The site on this target, a Rieske domain-containing protein from Thermoplasmatales archaeon E-plasma, posed a mixed chemical problem. Proline, phenylalanine and methionine side chains lay near an arginine and a pair of lysines, so a binder had to cover a greasy patch while accommodating positive charges that are costly to shield from water.

The target sequence was: MTDEDLTVAHWEGKYFAYESKCPHRKGPIFMGRLKPGACITCPSHKITFSLETGEIIHNPIPDSMKDYHDSDNLRIFTVLENKDEITVNY

The starting binder was a nanobody (VHH), numbered here sequentially along its chain: QVQLVETGGGLVQPGGSLKLSCAASGSSSSFDPEGWYRQAPGKQRELVATMFSAGNTYSEDSVKGRFTISRDNAKNTVYLQMNSLKPEDTAVYYCNADRYSDYFEDYWGQGTQVTVSS

Structure prediction before any mutation:
């Protein structure tokens, strides 16, 4: 397994590239639910990230659980489309 | 109003099997039961297994090879077949359905207790 596992998704007519493990606690965000507005929800703790910016859109973990609540943004990568190919830069 | 109902929990000896069911009722709009979670006393709720629309499944390492998630679309029901049960599988099991159009709203059932004890 490479330490740079990434996922490419085609959603709403665009390609997005992001890290395959959730930045929160390494949940399987590669299996996450893609949502309107280019967002993805990690199935482990239901944190939703923007696929455009990586920023947290929604974190349902109670704020009172500070250490468990906090998460980094999702690491995203630039996708370049050229007719028959896509290229992921990071 | 959407409601999820888990059934199938119970007391079972180590090595035994159970099959959990999660049925969705209410509006037939854009939601599907898609995942099983569990919560043991004093612990946070954790993902056990999840399924995507293409029929791909995922199970956490601790249950991989022992638990299988499946779906009956005609009944809008998701199942968790639990084999080779261990005492550490003891927990309340919840199903979850994610709402297609809403970042903030998903649905949880009330849970079904699974106890694995000799």
């Amino acid at each position: 397994m490479t330490d740079e596992d990434l996922t490419v998704a085609h959603w709403e007519g665009k390609y997005f590239a992001y890290e395959s493990k959730c930045p929160h606690r390494k949940g399987p965000i590669f299996m996450g639910r893609l949502k309107p507005g280019a967002c993805i929800t990690c199935p482990s703790h239901k944190i939703t990230f923007s696929l455009e910016t990586g920023e947290i859109i929604h974190n349902p973990i109670p704020d009172s659980m500070k250490d468990y609540h906090d998460s980094d943004n999702l690491r995203i990568f630039t996708v370049l489309e050229n007719k028959d190919e896509i290229t992921v830069n990071y | 109003q959407v409601q999820l109902v888990e059934t199938g929990g119970g007391l079972v000896q180590p090595g035994g099997s159970l099959k959990l069911s999660c049925a969705a009722s209410g509006s037939s709009s854009s939601f599907d039961p898609e995942g099983w979670y569990r919560q043991a006393p004093g612990k946070q709720r954790e993902l056990v297994a999840t399924m995507f629309s293409a029929g791909n499944t995922y199970s956490e390492d601790s249950v991989k090879g022992r638990f299988t998630i499946s779906r009956d679309n005609a009944k809008n029901t998701v199942y968790l077949q639990m084999n080779s049960l261990k005492p550490e599988d003891t927990a309340v099991y919840y199903c979850n359905a994610d709402r297609y159009s809403d970042y903030f709203e998903d649905y949880w059932g009330q849970g079904t207790q699974v106890t694995v004890s000799s």

Every structure, and every gain, loss or lack of change described here, was computed rather than measured.

At the start, the binder's Leu47, Phe52 and Tyr58 covered the target's nonpolar patch around Pro28, Phe30 and Met31. Its Glu34, Asn96 and Asp98 engaged the basic group of Arg33, Lys35 and Lys46, while CDR3 aromatics reached toward the target's Pro36, Ile57 and His58. Each design made one mutation in the incumbent, the best design up to that point.

## Design 1: Tyr100Ser

Tyr100Ser, in CDR3, was predicted to be neutral. The tyrosine had rested against the target's Trp11 and Pro36, whereas serine made no lasting contact. The binder's Glu34 also lost its salt bridge to Lys46, and its Tyr103 left Cys39. These contacts apparently contributed little, and the starting design remained the incumbent.

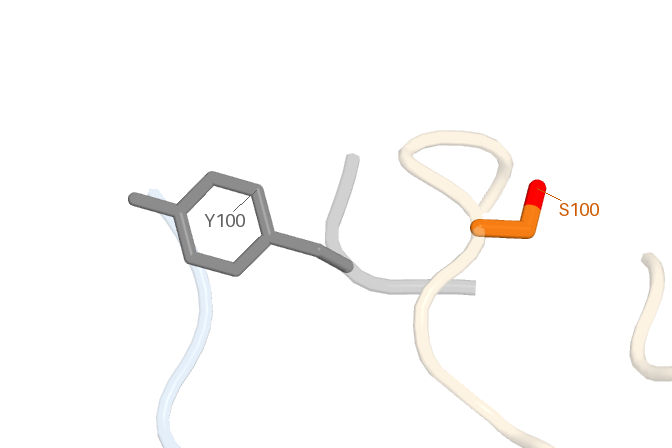
Tyr100Ser, with the old binder laid onto the new pose and no target residue near enough to draw; close-ups show old side chains in gray, new ones in orange and target residues in blue. The close-ups each come from a single predicted structure, whose polar contacts are dashed; the text counts only contacts that most of the models share.

## Design 2: Tyr103Glu

Also in CDR3, Tyr103Glu was predicted to be neutral and was not kept. Tyrosine had lain against the target's Lys35, Cys39 and Ile57 and hydrogen-bonded to the Pro36 backbone. Glutamate only grazed Lys35, forming no salt bridge. The binder's Phe52 lost Gly32, but its Phe104 gained Thr48 and its Asp106 gained Lys46, which may have compensated.

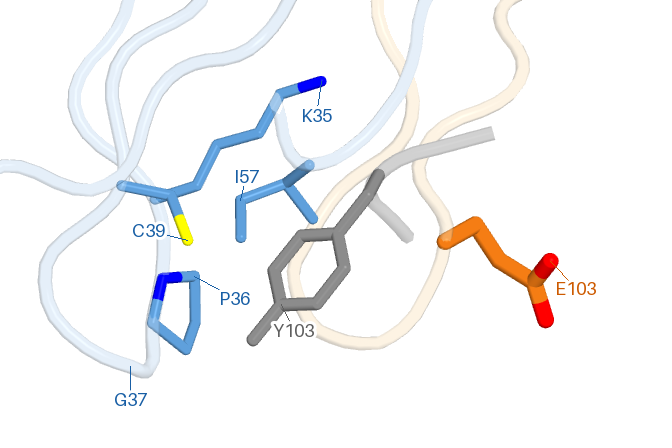
Tyr103Glu beside target Lys35, Pro36, Gly37, Cys39 and Ile57.

## Design 3: Ser29Leu

The CDR1 mutation Ser29Leu was predicted to be neutral. Neither residue held a contact with the target, so the added hydrophobic surface presumably had nothing to bury against. Serine stayed.

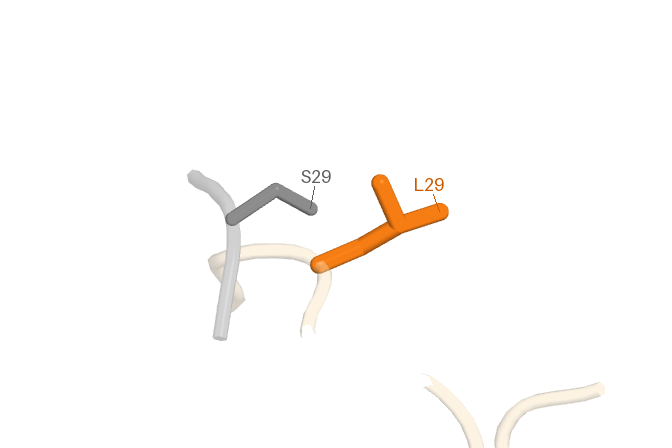
Ser29Leu, with no target residue close enough to draw.

## Design 4: Phe104Tyr

For Phe104Tyr in CDR3, the prediction was neutral. Both rings leaned on the target's His58, and the added hydroxyl found no hydrogen-bond partner on the target. The incumbent kept its phenylalanine.

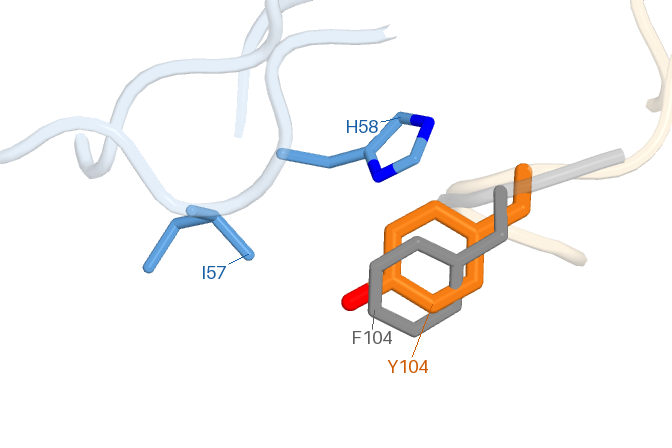
Phe104Tyr beside target Ile57 and His58.

## Design 5: Ala54Asp

Ala54Asp, in CDR2, was predicted to be neutral and was set aside. An acid might seem suited to a site with basic residues, but a salt bridge needs a partner within reach. Like alanine, the aspartate had no persistent contact with the target.

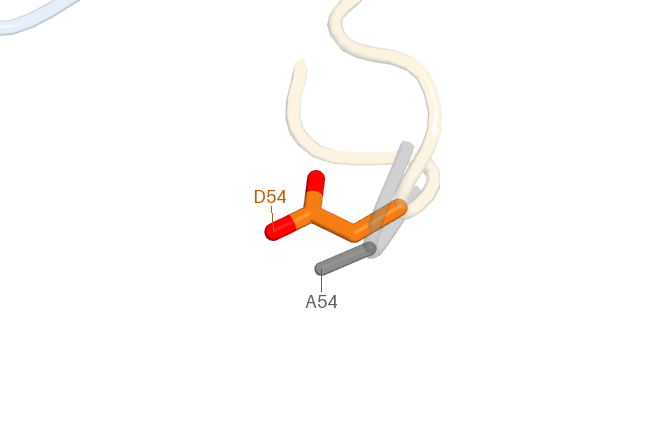
Ala54Asp, with no target residue within drawing range.

## Design 6: Tyr58Trp

The CDR2 mutation Tyr58Trp was predicted to be beneficial. Tryptophan met the same target residues as tyrosine had, Pro28, Phe30 and Met31, and its larger indole plausibly covered this nonpolar patch more fully. The binder's Thr50 also came into contact with Met31, while its Gln44 lost Met65. This design became the incumbent.

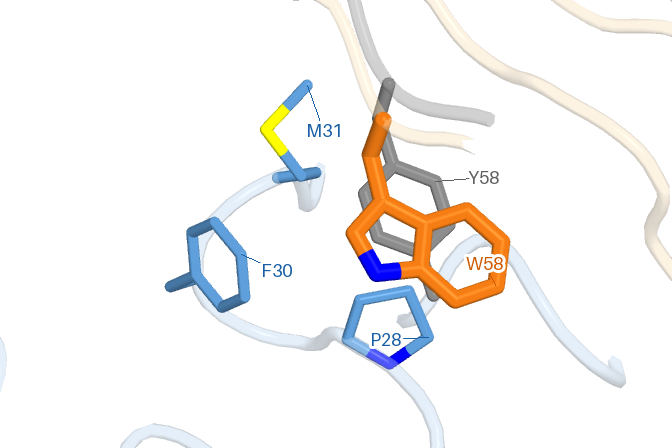
Tyr58Trp beside target Pro28, Phe30 and Met31.

## Design 7: Asp32Asn

Asp32Asn in CDR1 was predicted to be neutral and was not retained. Aspartate had only brushed the target's Arg33, so removing its charge probably sacrificed little, and asparagine made no stable contact. Elsewhere, the binder's Glu34 lost its salt bridge to Lys46, its Tyr103 traded contact with Cys39 for a backbone hydrogen bond to Lys35, and its Phe104 reached Ile57.

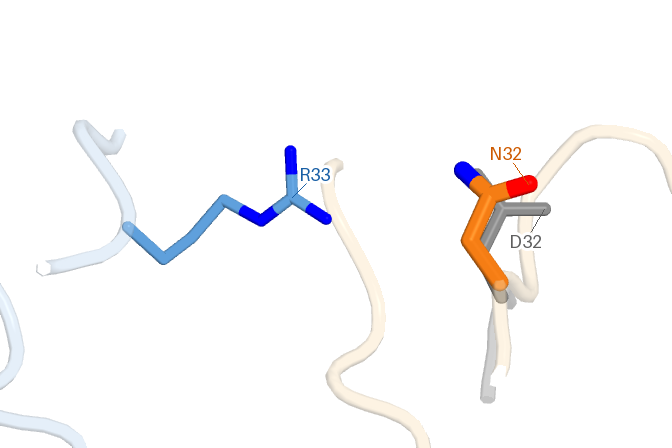
Asp32Asn beside target Arg33.

## Design 8: Asn96Tyr

Asn96Tyr, at the base of CDR3, was predicted to be strongly deleterious. Asparagine had hydrogen-bonded to the target's Lys46. With tyrosine, the complex could not be modelled reliably, so there were no new contacts to interpret. A likely explanation is that the ring was too bulky for a space suited to a small polar group. Asn96 stayed.

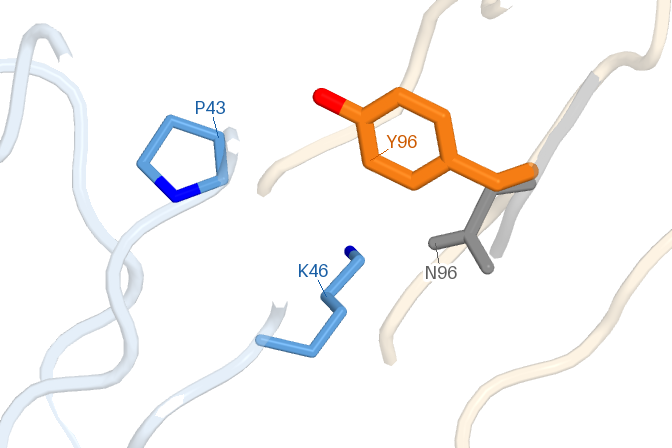
Asn96Tyr, with the variant laid onto the earlier design's pose, beside target Pro43 and Lys46.

## Design 9: Tyr103Leu

In CDR3, Tyr103Leu was predicted to be neutral. Leucine kept the contacts with the target's Lys35 and Cys39 and made a backbone hydrogen bond to Lys35, but gave up Ile57 and the hydrogen bond to Pro36. The binder's Phe104 picked up Ile57. With glutamate also tolerated, this position seemed not to need a ring, though the incumbent kept tyrosine.

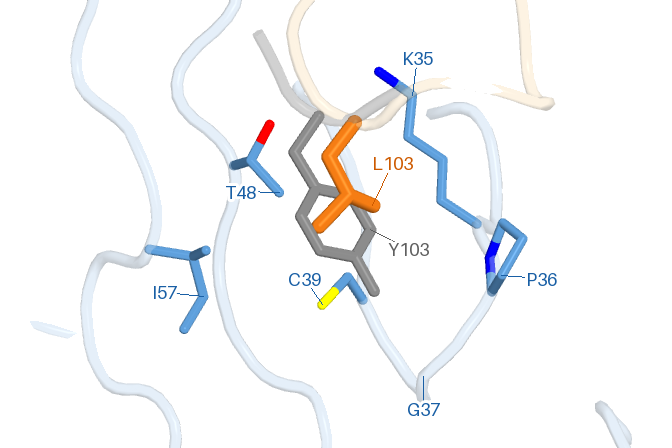
Tyr103Leu beside target Lys35, Pro36, Gly37, Cys39, Thr48 and Ile57.

## Design 10: Phe52Lys

Phe52Lys in CDR2 was predicted to be strongly beneficial. Phenylalanine had simply lain against the target's Met31. Lysine preserved that contact and added a hydrogen bond to the backbone of target Phe30. Its chemistry probably suited the edge of the patch, with methylenes to cover methionine and an amino group to satisfy a carbonyl. In CDR3, Tyr103 gained a backbone hydrogen bond to the target's Lys35 and ceded Ile57 to Phe104. The incumbent now carried Lys52 and Trp58.

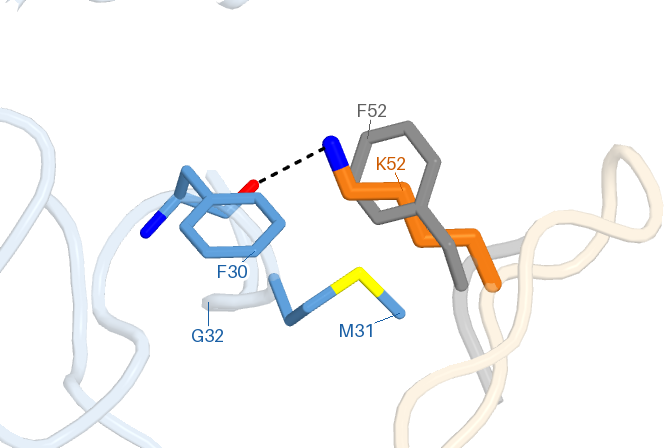
Phe52Lys beside target Phe30, Met31 and Gly32.

## Design 11: Tyr100Ser

Made in this new background, Tyr100Ser was again predicted to be neutral. The ring's contact with the target's Trp11 gave way to glancing contacts with Arg33, Lys35 and Pro36, and the binder's Asp106 settled against Lys46. The ring still appeared dispensable, but removing it brought no advantage and the mutation was dropped.

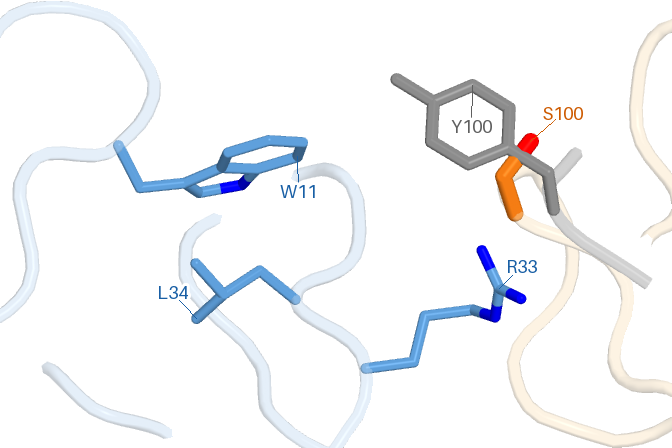
Tyr100Ser beside target Trp11, Arg33 and Leu34.

## Design 12: Phe104Tyr

The return to Phe104Tyr was predicted to be neutral. Phenylalanine now touched both Ile57 and His58 of the target, and tyrosine held only His58. The Ile57 contact therefore seemed a minor one, and the incumbent was unchanged.

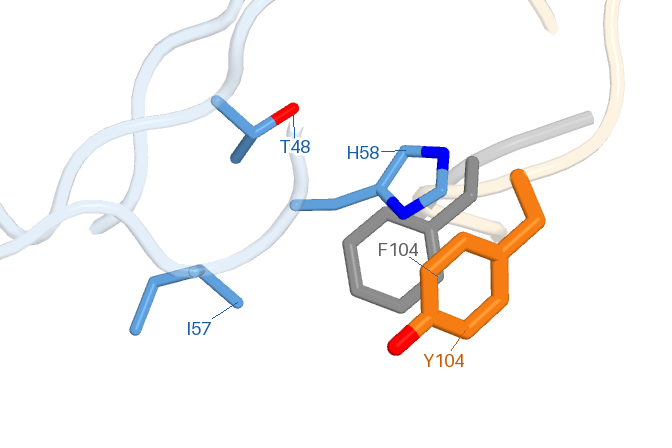
Phe104Tyr beside target Thr48, Ile57 and His58.

## Design 13: Tyr100Gln

Tyr100Gln was predicted to be neutral and was not adopted. Like serine, glutamine gave up the target's Trp11 and only skimmed Arg33, Lys35 and Pro36. Its longer reach and amide group yielded no hydrogen bond to the target.

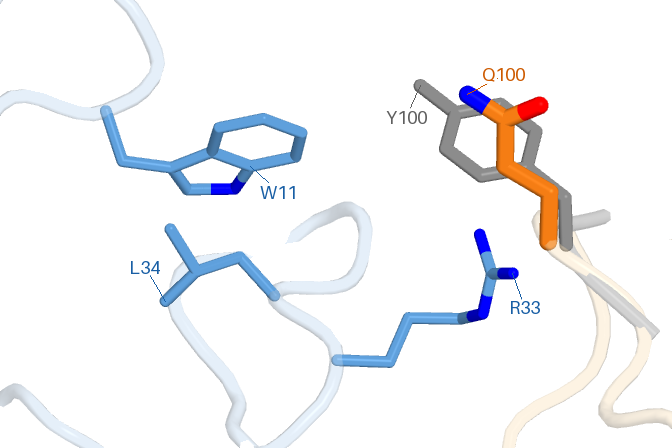
Tyr100Gln beside target Trp11, Arg33 and Leu34.

## Design 14: Asp102Thr

A neutral effect was predicted for Asp102Thr in CDR3. Both residues made only marginal contact with the target's Lys35, so there was no salt bridge to lose with the charge. Aspartate remained in the incumbent.

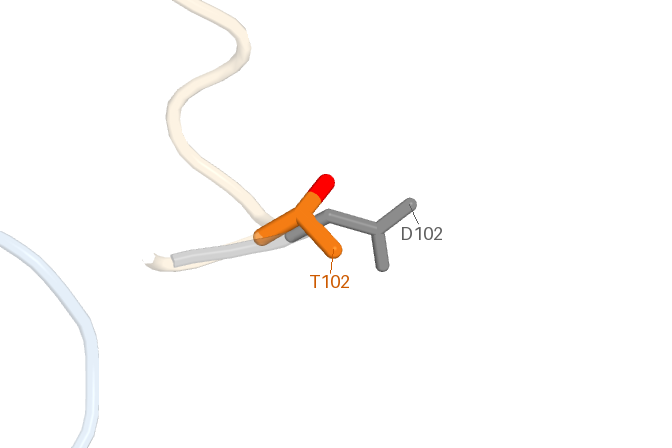
Asp102Thr, with no target residue near enough to be shown.

## Design 15: Glu34Trp

The CDR1 mutation Glu34Trp was predicted to be beneficial. Glutamate had formed a salt bridge with the target's Arg33, yet tryptophan made no sustained contact with the target at all. Instead, the binder's Ser30 gained a backbone hydrogen bond to Arg33, its Asn56 reached Met31 and its Tyr100 met Pro36. Its Lys52 lost the hydrogen bond to Phe30, and its Tyr103 lost those to Lys35 and Pro36.

The contacts did not clearly explain the gain. Tryptophan may have acted indirectly, by reshaping the binder's loops. This design became the incumbent.

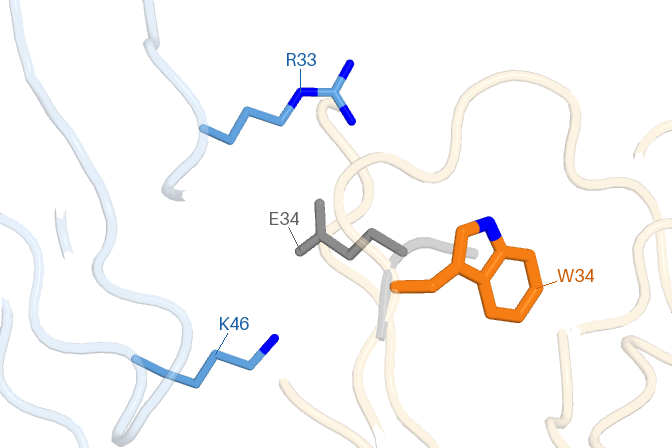
Glu34Trp beside target Arg33 and Lys46.

## Design 16: Phe104Ile

Phe104Ile was predicted to be neutral. The ring had contacted the target's Ile57 and His58, and the shorter, branched isoleucine held neither. Together with the tyrosine results, this suggested that the position supplied little of the predicted binding strength. Phenylalanine was retained.

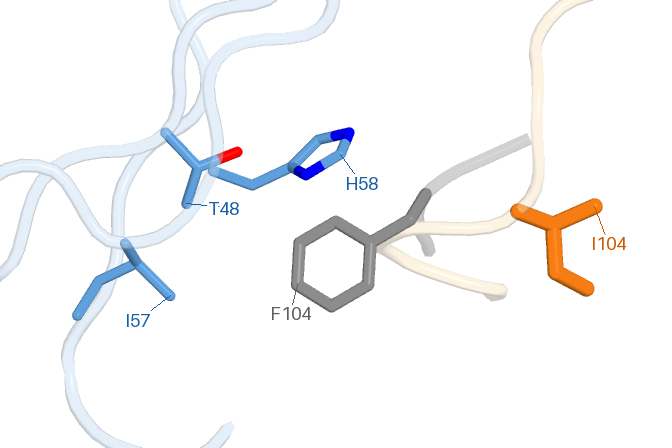
Phe104Ile beside target Thr48, Ile57 and His58.

## Design 17: Trp58Tyr

The reversion Trp58Tyr was predicted to be deleterious. Tryptophan had covered the target's Pro28 and Met31, and tyrosine touched these and Phe30 as well. The binder's Asp32 gained a salt bridge to Arg33 and its Tyr100 regained Trp11, but its Ser30 and Asp98 lost their backbone hydrogen bonds to Arg33. Tryptophan was thus preferred in both backgrounds, suggesting that how well the ring fitted mattered more than how many residues it touched. Trp58 stayed.

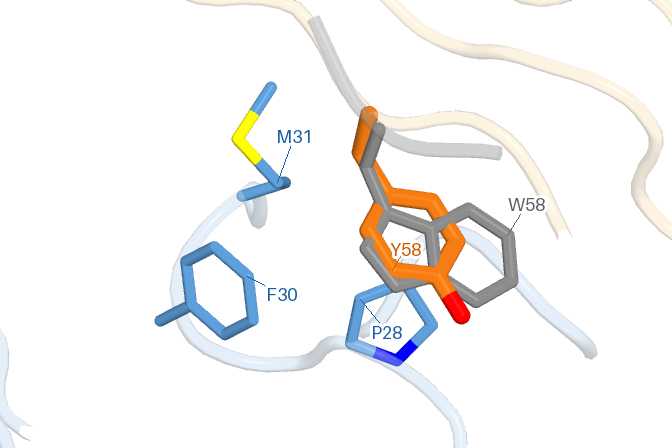
Trp58Tyr beside target Pro28, Phe30 and Met31.

## What the target wants

The best design carried Glu34Trp, Phe52Lys and Tyr58Trp. It was predicted to be a large improvement on the start, with a confidently modelled interface.

Its sequence was: QVQLVETGGGLVQPGGSLKLSCAASGSSSSFDPWGWYRQAPGKQRELVATMKSAGNTWSEDSVKGRFTISRDNAKNTVYLQMNSLKPEDTAVYYCNADRYSDYFEDYWGQGTQVTVSS

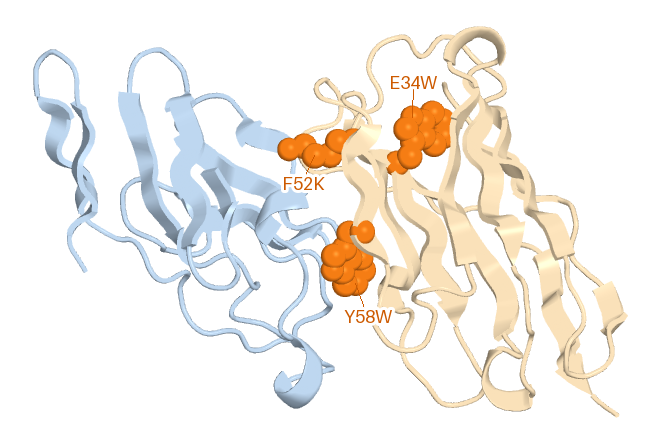
The whole final complex, with the target in pale blue, the binder in pale orange and side chains that differ from the start as orange spheres.

At the target's Pro28 and Met31, the predictions favored a broad aromatic at binder position 58, tryptophan over tyrosine, with binder Thr50, Lys52 and Asn56 also surrounding the methionine. At position 52 they strongly favored lysine over phenylalanine, although its hydrogen bond to Phe30 did not persist in the final model. The framework's Tyr37 and Leu47 met the target around Pro43, but were never varied.

At the basic group, the favored design used the small, polar Asn96 to hydrogen-bond to the target's Lys46, and the untested Asp98 to pair with Lys35. The target's Arg33 was held by backbone hydrogen bonds from binder Ser30, Asp32 and Asp98. Tryptophan was favored over glutamate at binder position 34, so not every salt bridge was worth preserving.

Binder positions 29, 32, 54, 100, 102, 103 and 104 tolerated the substitutions tried without predicted gain, including acids introduced at 54 and 103. What the predictions argued for avoiding was a smaller ring at position 58 and, above all, a bulky aromatic in place of Asn96.